# Editing a nanobody against alkylmercury lyase

The target is alkylmercury lyase from Actinomycetes, possibly a single domain of it.

Target sequence: MRIELLVVADCPHESVAAGVLTTALSDIGLGSLGFTVTVIESQHDAELRHFIGSPTICVDGADVFPQPERPAAIACRRYPGRTGAPALRELRQALKRAAALSTAQ

Starting nanobody, numbered sequentially along the chain: QVQLQESGGGLVQPGGSLRLSCAASGRGFRIAESSWFRQAPGKEREFVATANFEDGSTFYADSVQGRFTVSRDNAKNTVYLQMNSLKPEDTAVYYCAIEAEGESGSYYYYWGQGTQVTVSS

A model of the two together, with the target as the first chain:
């Protein structure tokens, strides 16, 4: 199970998103996995990753809050109830769903 | 604070059933969500099931879909995992986890100690 935080350069929400992600992983017993931070620097890379804005959280290459109708873009991303990072409770649930799919092998 | 006590594990034959219990003790909380995880020897912990009691949604790992059911008894502050049609590959330590809302409206996450389930071949 591979976890990534995708951001644009100098994203003002990166450290808050990293903090929420760290806490969520610890809460659900997956804190030892860690995550990587990847900077999306071009529209081409955004398209390859289906990156719809900064910050985005991926598990095994899939956005844990998928919005497949949204275009890939070098952009800011909004999350419900917060301007630039997902809520802790929603992220825990999304990560658990992603973990269930990862074990479906 | 909230403490979780798991029970109901044991040895069962293939095709058998077990019901795991996870009793939450403490004051001034409500269970908002319950989850179950399992870990077999030498393997990573894996997700089994979630029930969100605020919106009624549930989600099960594909390996247990249709065989396992999460439920609760609010009067006892207890959540359950009903396991039917058990297979040798279900052998693991099963962990209960809950998300609880405290009196302040803050949410906290708690883990049980685990209970062993062994499905004999």
């Amino acid at each position: 199970m591979r976890i990534e935080l995708l951001v644009v350069a100098d994203c003002p929400h990166e450290s808050v998103a990293a903090g929420v992600l760290t806490t969520a992983l610890s809460d659900i017993g997956l804190g030892s996995l860690g995550f990587t931070v990847t900077v999306i620097e071009s529209q081409h890379d955004a398209e390859l990753r289906h990156f719809i804005g900064s910050p985005t959280i991926c598990v095994d290459g899939a956005d844990v809050f998928p919005q497949p109708e949204r275009p890939a873009a070098i952009a800011c991303r909004r999350y419900p109830g917060r301007t630039g990072a997902p809520a802790l409770r929603e992220l825990r649930q999304a990560l658990k769903r992603a973990a269930a799919l990862s074990t479906a092998q | 604070q909230v403490q979780l006590q798991e029970s109901g594990g044991g040895l069962v034959q293939p095709g058998g059933s077990l019901r795991l219990s996870c009793a939450a003790s403490g004051r001034g909380f409500r269970i908002a969500e319950s989850s179950w995880f399992r870990q077999a020897p030498g393997k990573e912990r894996e997700f089994v099931a979630t029930a969100n009691f605020e919106d009624g949604s549930t989600f099960y790992a594909d390996s247990v879909q249709g065989r396992f059911t999460v439920s609760r008894d609010n009067a006892k502050n207890t959540v359950y995992l009903q396991m039917n049609s058990l297979k040798p590959e279900d052998t693991a330590v099963y962990y209960c986890a809950i998300e609880a809302e405290g009196e302040s409206g803050s949410y906290y996450y708690y883990w049980g100690q685990g209970t062993q389930v062994t499905v004999s071949s």

All structures and binding effects here are computed estimates, and only experiments could confirm them.

Variant 1. The edits are T50K in the binder's CDR2 and E99W in its CDR3. T50 only grazes the target's K96, while E99 lies against the target's R89 and forms salt bridges with R89 and R92. Predicted affinity decreases, so the starting design stays. The variant cannot be placed on the target reliably, which leaves its contacts unknown. Tryptophan cannot pair with the arginines as a carboxylate does, and the new lysine may repel K96, so either edit could be responsible.

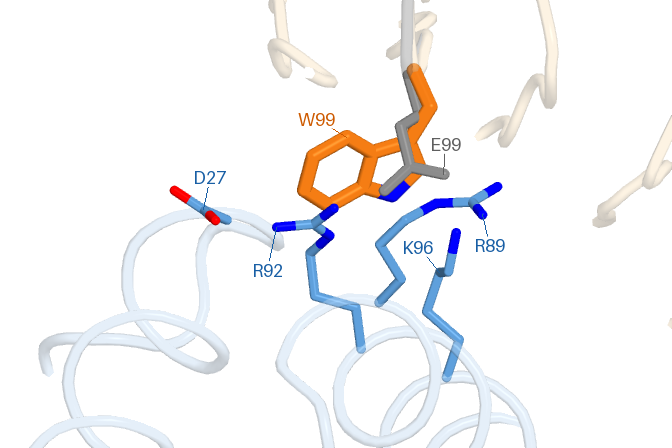
E99W, with the variant laid onto the earlier design's pose, showing the old side chain in gray, the new one in orange and the target's D27, R89, R92 and K96 in blue. Throughout, dashed lines are the polar contacts of just the one model drawn; only those that persist from model to model count as bonds in the text.

Variant 2. A32R in CDR1 is combined with T50A in CDR2. Both original residues sit at the edge of contact, A32 by the target's R89 and T50 by its K96. The result is a decrease in predicted affinity, with no dependable binding pose. A long, positive side chain beside R89 could cause crowding or repulsion, though trimming T50 may also matter.

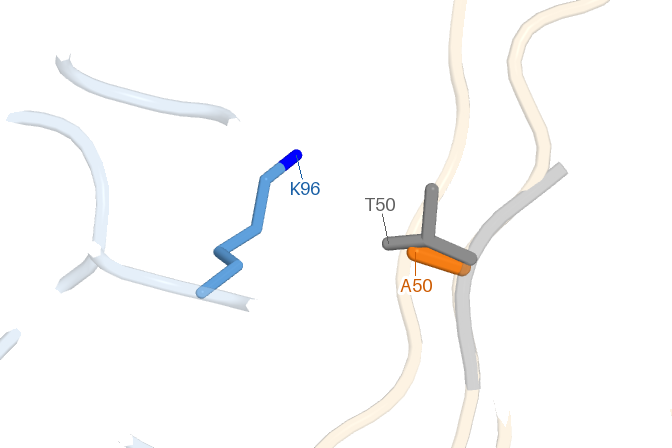
T50A near the target's K96, with the variant overlaid on the earlier design's pose.

Variant 3. The single edit S104D puts a negative charge in CDR3, replacing a serine that has no steady contact with the target. Predicted affinity is essentially unchanged, and the edit is not kept. The variant's pose is uncertain, so there is no telling whether the aspartate finds a partner.

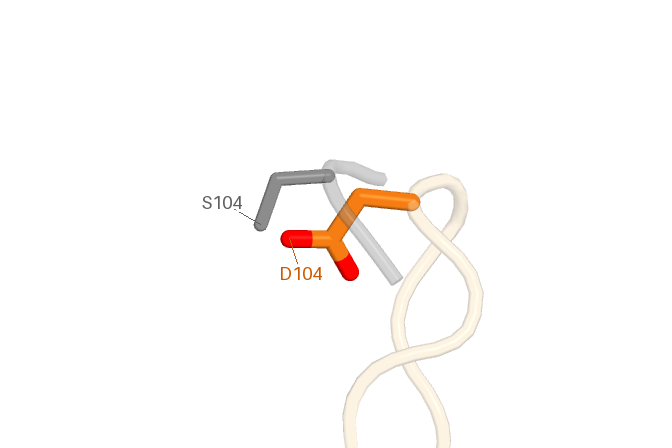
S104D, with no target residue close enough to be drawn.

Variant 4. Both edits, E99D and Y109R, fall in CDR3. The binder's E99 pairs with the target's R89 and R92, and Y109 rests against the target's D27, I28 and R92 while hydrogen bonding to K96. Predicted affinity decreases and the starting design remains the best so far. No clear pose emerges. Aspartate keeps the charge but is one methylene shorter and may not reach the arginines, while arginine at 109 swaps an aromatic ring for a positive charge near R92 and K96.

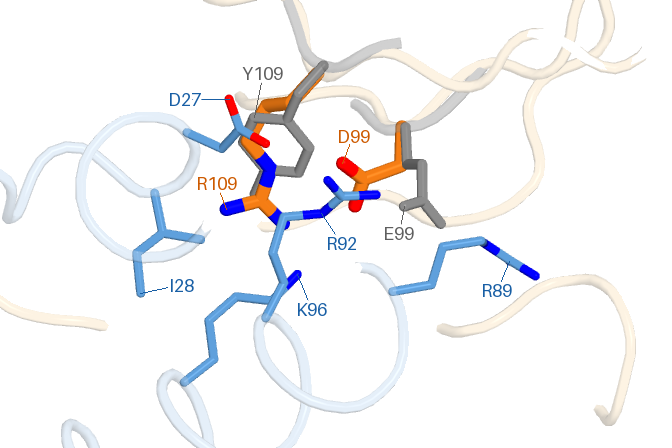
Y109R and E99D, overlaid on the earlier design's pose, with the target's D27, I28, R89, R92 and K96.

Variant 5. E103D shortens an acidic CDR3 residue that makes no consistent contact with the target. There is no appreciable change in predicted affinity, and E103 is retained. The aspartate stays clear of the target too. With the charge preserved and no partner to reach, side-chain length probably counts for little here.

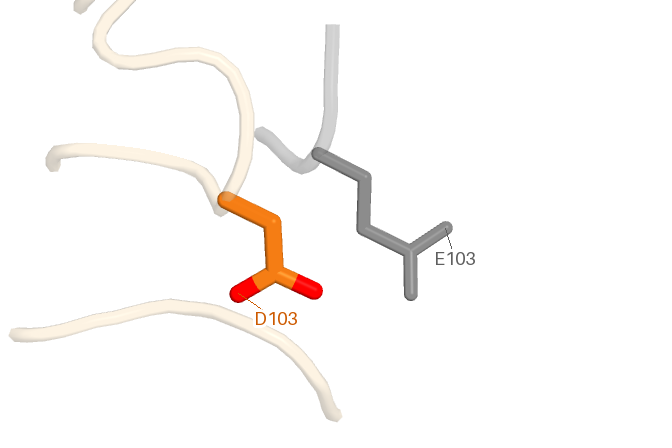
E103D, with no target residue near enough to appear.

Variant 6. Y107F removes the hydroxyl from a CDR3 tyrosine that lies against the target's R89. Predicted affinity holds about level, so the edit is not carried forward. Phenylalanine makes the same contact with R89. This suggests that the ring does the work, as aromatic faces often do against arginine, and that the hydroxyl adds little.

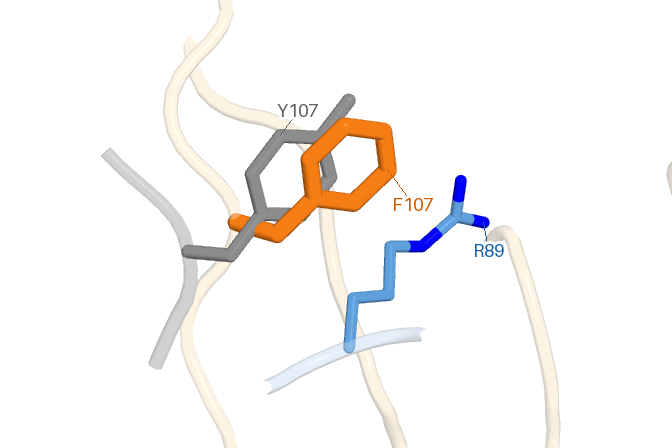
Y107F beside the target's R89.

Variant 7. This one pairs S35D in CDR1 with Y109N in CDR3. Both original residues hydrogen bond to the target's K96, and Y109 also covers the target's D27, I28 and R92. Predicted affinity decreases, and neither edit is kept. The new contacts cannot be read because the pose is unreliable. An aspartate near a lysine looks attractive on paper, but the binder's E33 already pairs with K96, and a second acid may be costly to bury. Asparagine, meanwhile, offers much less packing surface than tyrosine.

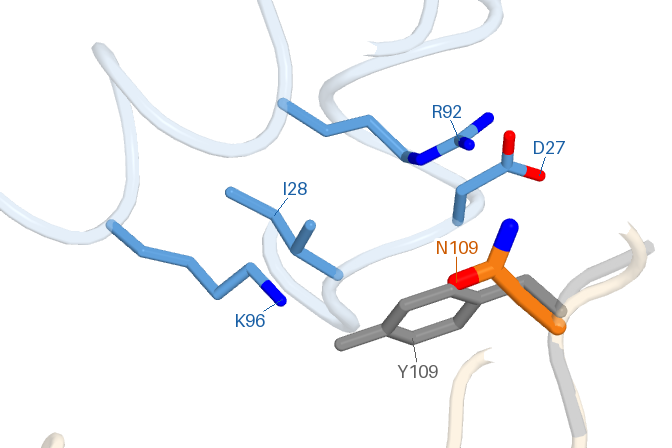
Y109N with the target's D27, I28, R92 and K96.

Variant 8. D55T and S57E change two CDR2 residues, neither of which is in steady contact with the target. Predicted affinity increases, making this the best design so far, and both edits carry forward. T55 remains out of contact, but E57 hydrogen bonds to the target's Q93 and forms a salt bridge with R97. Glutamate plausibly supplies the reach and charge that serine lacks for this basic helix. That makes S57E the likelier contributor, although it is not tested apart from D55T.

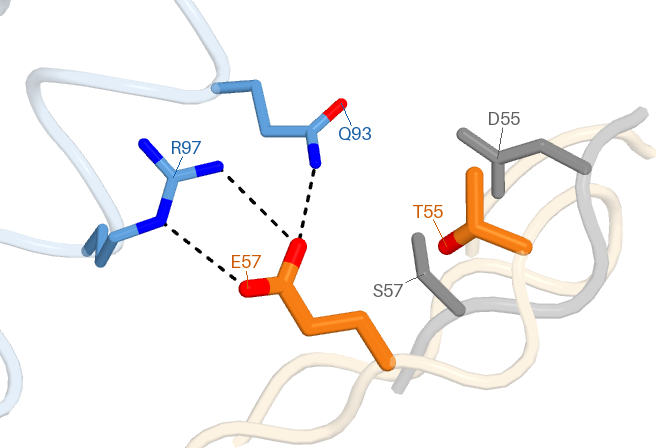
S57E and D55T, with the target's Q93 and R97.

Variant 9. F53Y adds a hydroxyl to a CDR2 phenylalanine that has no lasting contact with the target. With this edit predicted affinity increases, and Y53 joins T55 and E57 in the best design so far. The tyrosine does not settle against the target either, so the contacts do not explain the gain.

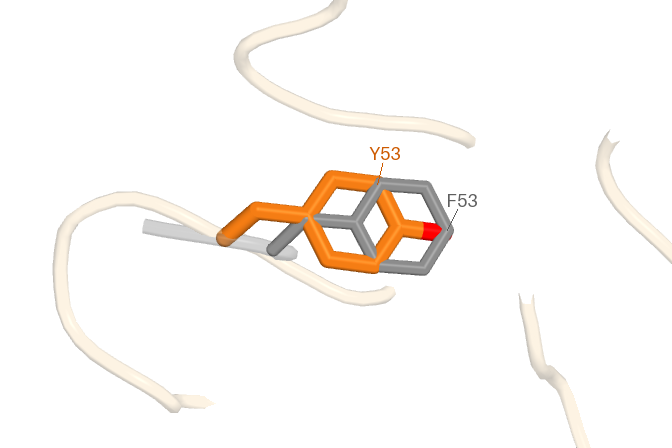
F53Y, with no target residue within drawing range.

Variant 10. Y107L and Y109D replace two CDR3 tyrosines. Y107 leans on the target's R89, while Y109 contacts the target's D27, I28, R92 and K96. A large decrease in predicted affinity follows, and the design from variant 9 stands. The model finds no convincing pose. Unlike the phenylalanine in variant 6, leucine offers R89 no aromatic face. Aspartate at 109 gives up the ring as well and may put a negative charge close to D27. The two effects cannot be separated.

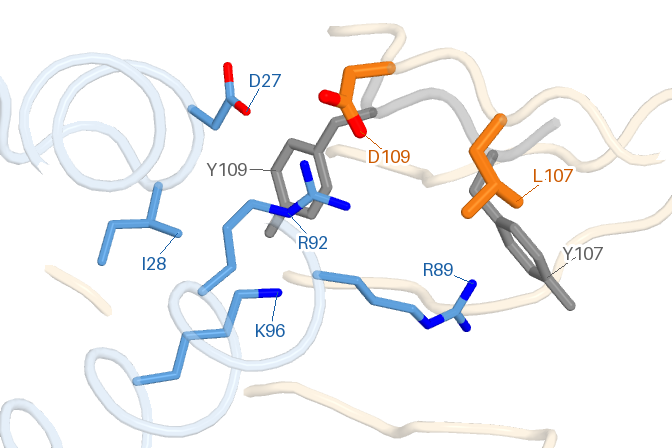
Y109D and Y107L with the target's D27, I28, R89, R92 and K96.

Variant 11. The edits are N52L in CDR2 and Y109G in CDR3. N52 just brushes the target's Q93, whereas Y109 packs against the target's D27, I28 and R92 and hydrogen bonds to K96. Predicted affinity decreases sharply, and both edits are dropped. How this variant would sit on the target is unresolved. Glycine removes the whole side chain at 109, probably leaving a gap and loosening the loop, though a nonpolar leucine near Q93 could add to the loss.

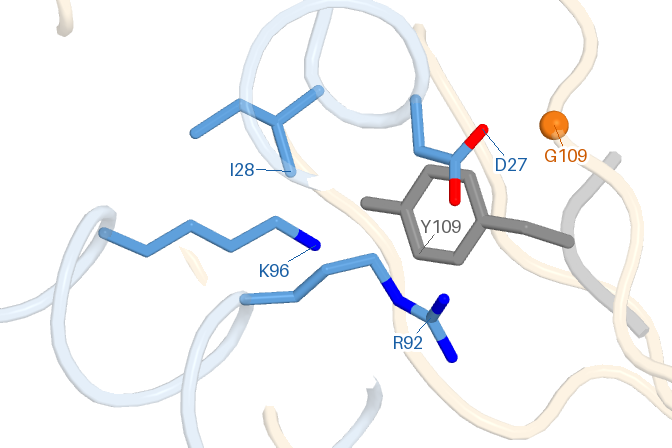
Y109G with the target's D27, I28, R92 and K96.

Variant 12. S35F in CDR1 comes with E57Y in CDR2. S35 hydrogen bonds to the target's K96, and E57 engages the target's Q93 and R97. Against the best design so far, predicted affinity decreases substantially, so S35 and E57 stay. There is no trustworthy pose to inspect. Phenylalanine cannot make the serine's hydrogen bond and may be too bulky next to K96, and tyrosine lacks the charge for a salt bridge with R97.

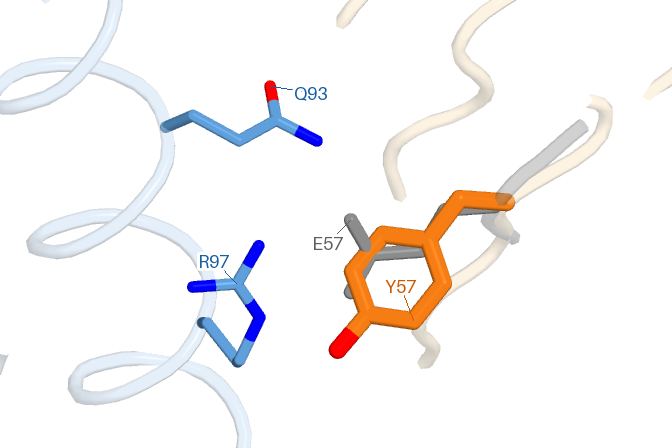
E57Y near the target's Q93 and R97, with the variant laid onto the earlier design's pose.

Variant 13. E99W is now made alone, replacing the CDR3 glutamate that forms salt bridges with the target's R89 and R92. The decrease in predicted affinity is large, and the edit is discarded. The binder has no well-defined placement. This time the loss belongs to position 99 alone. The likely reading is that the arginines need an acidic partner, that the site has no room for an indole ring, or both.

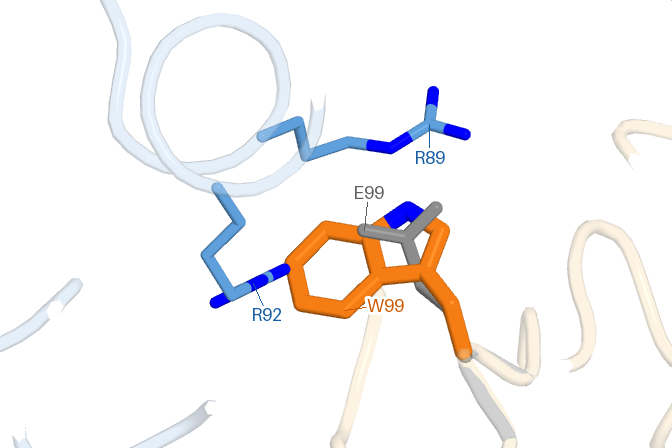
E99W with the target's R89 and R92, the variant superimposed on the earlier design's pose.

Variant 14. G102L and S104D alter two CDR3 positions that make no regular contact with the target. Predicted affinity increases, and both edits enter the best design so far. Neither new side chain gains a steady partner, so direct contacts offer no explanation. Replacing glycine might restrain the loop, and extra negative charge might suit the basic target surface. S104D alone makes little difference in variant 3, which hints at G102L or the combination, but that comparison involves an earlier design.

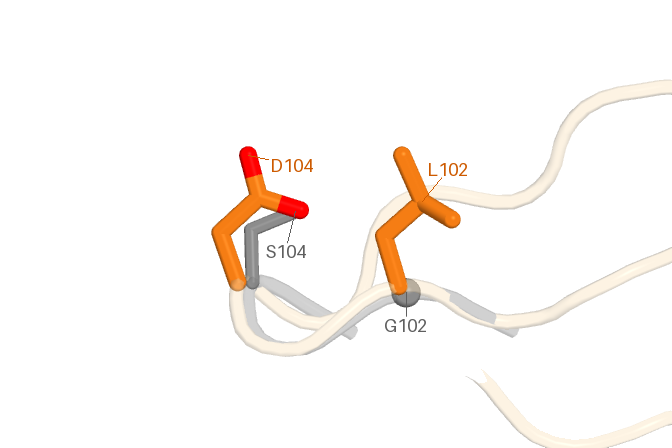
G102L and S104D, with no target residue close enough to show.

Variant 15. E99D is combined with Y109G, both in CDR3. E99 holds the target's R89 and R92, and Y109 spans the target's D27, I28, R92 and K96. Predicted affinity decreases by a wide margin, leaving the design from variant 14 in place. The pose is too uncertain to give new contacts. Shortening the acid and removing the ring could each weaken the hold around R92, which both original residues touch.

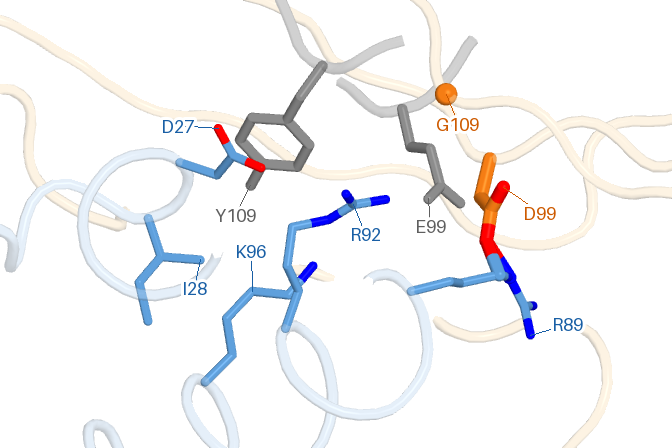
E99D and Y109G with the target's D27, I28, R89, R92 and K96.

Variant 16. E33R reverses the charge of the CDR1 residue that forms a salt bridge with the target's K96. On its own, this edit brings a steep decrease in predicted affinity and is not kept. No reliable pose is obtained. The simplest inference is that attraction to K96 turns into repulsion, with a longer side chain to accommodate as well.

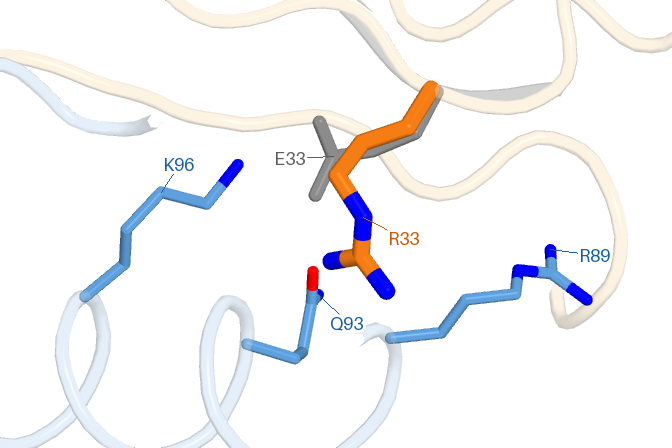
E33R, overlaid on the earlier design's pose, with the target's R89, Q93 and K96.

The best design overall is variant 14, which carries F53Y, D55T, S57E, G102L and S104D. Its predicted affinity is far higher than that of the starting nanobody, and its modelled interface is moderately confident.

Final sequence: QVQLQESGGGLVQPGGSLRLSCAASGRGFRIAESSWFRQAPGKEREFVATANYETGETFYADSVQGRFTVSRDNAKNTVYLQMNSLKPEDTAVYYCAIEAELEDGSYYYYWGQGTQVTVSS

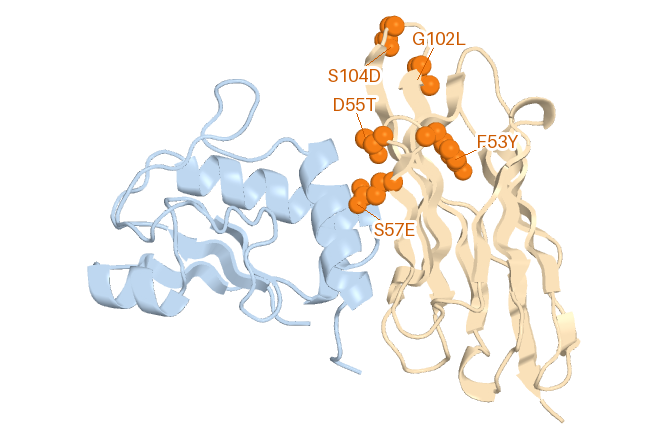
The whole final complex, with the target in pale blue, the binder in pale orange and the side chains that differ from the start as orange spheres.

Against this target, the predictions favor acidic side chains facing the basic helix that carries R89, R92, K96 and R97. In the final model the binder's E33 pairs with K96, E54 with R89, E57 with R97, and E99 with R89 and R92. Single edits support E33 and E99 most directly. A small polar residue at binder position 35 adds a hydrogen bond to K96.

Aromatic residues provide most of the packing. The binder's Y109 covers the target's D27, I28 and R92 and hydrogen bonds to K96. Every variant that replaces it has lower predicted affinity, though each also carries another edit. At binder position 107, tyrosine and phenylalanine serve about equally against R89, while CDR2's F59 lies along the target's Q93, K96, R97 and A100. The framework contributes too, with F37 on the target's I28, F47 on K96, A99 and A100, and W111 on D27, I28 and G29, although none of these binder residues is varied.

The predictions argue against positive charge at binder position 33 and tryptophan at 99. With less certainty, they also disfavor shortening E99, replacing S35 or E57 with aromatics, and losing the ring at 109. Loop positions outside the direct contacts are worth exploring, since F53Y and the G102L and S104D pair both increase predicted affinity without steadily touching the target.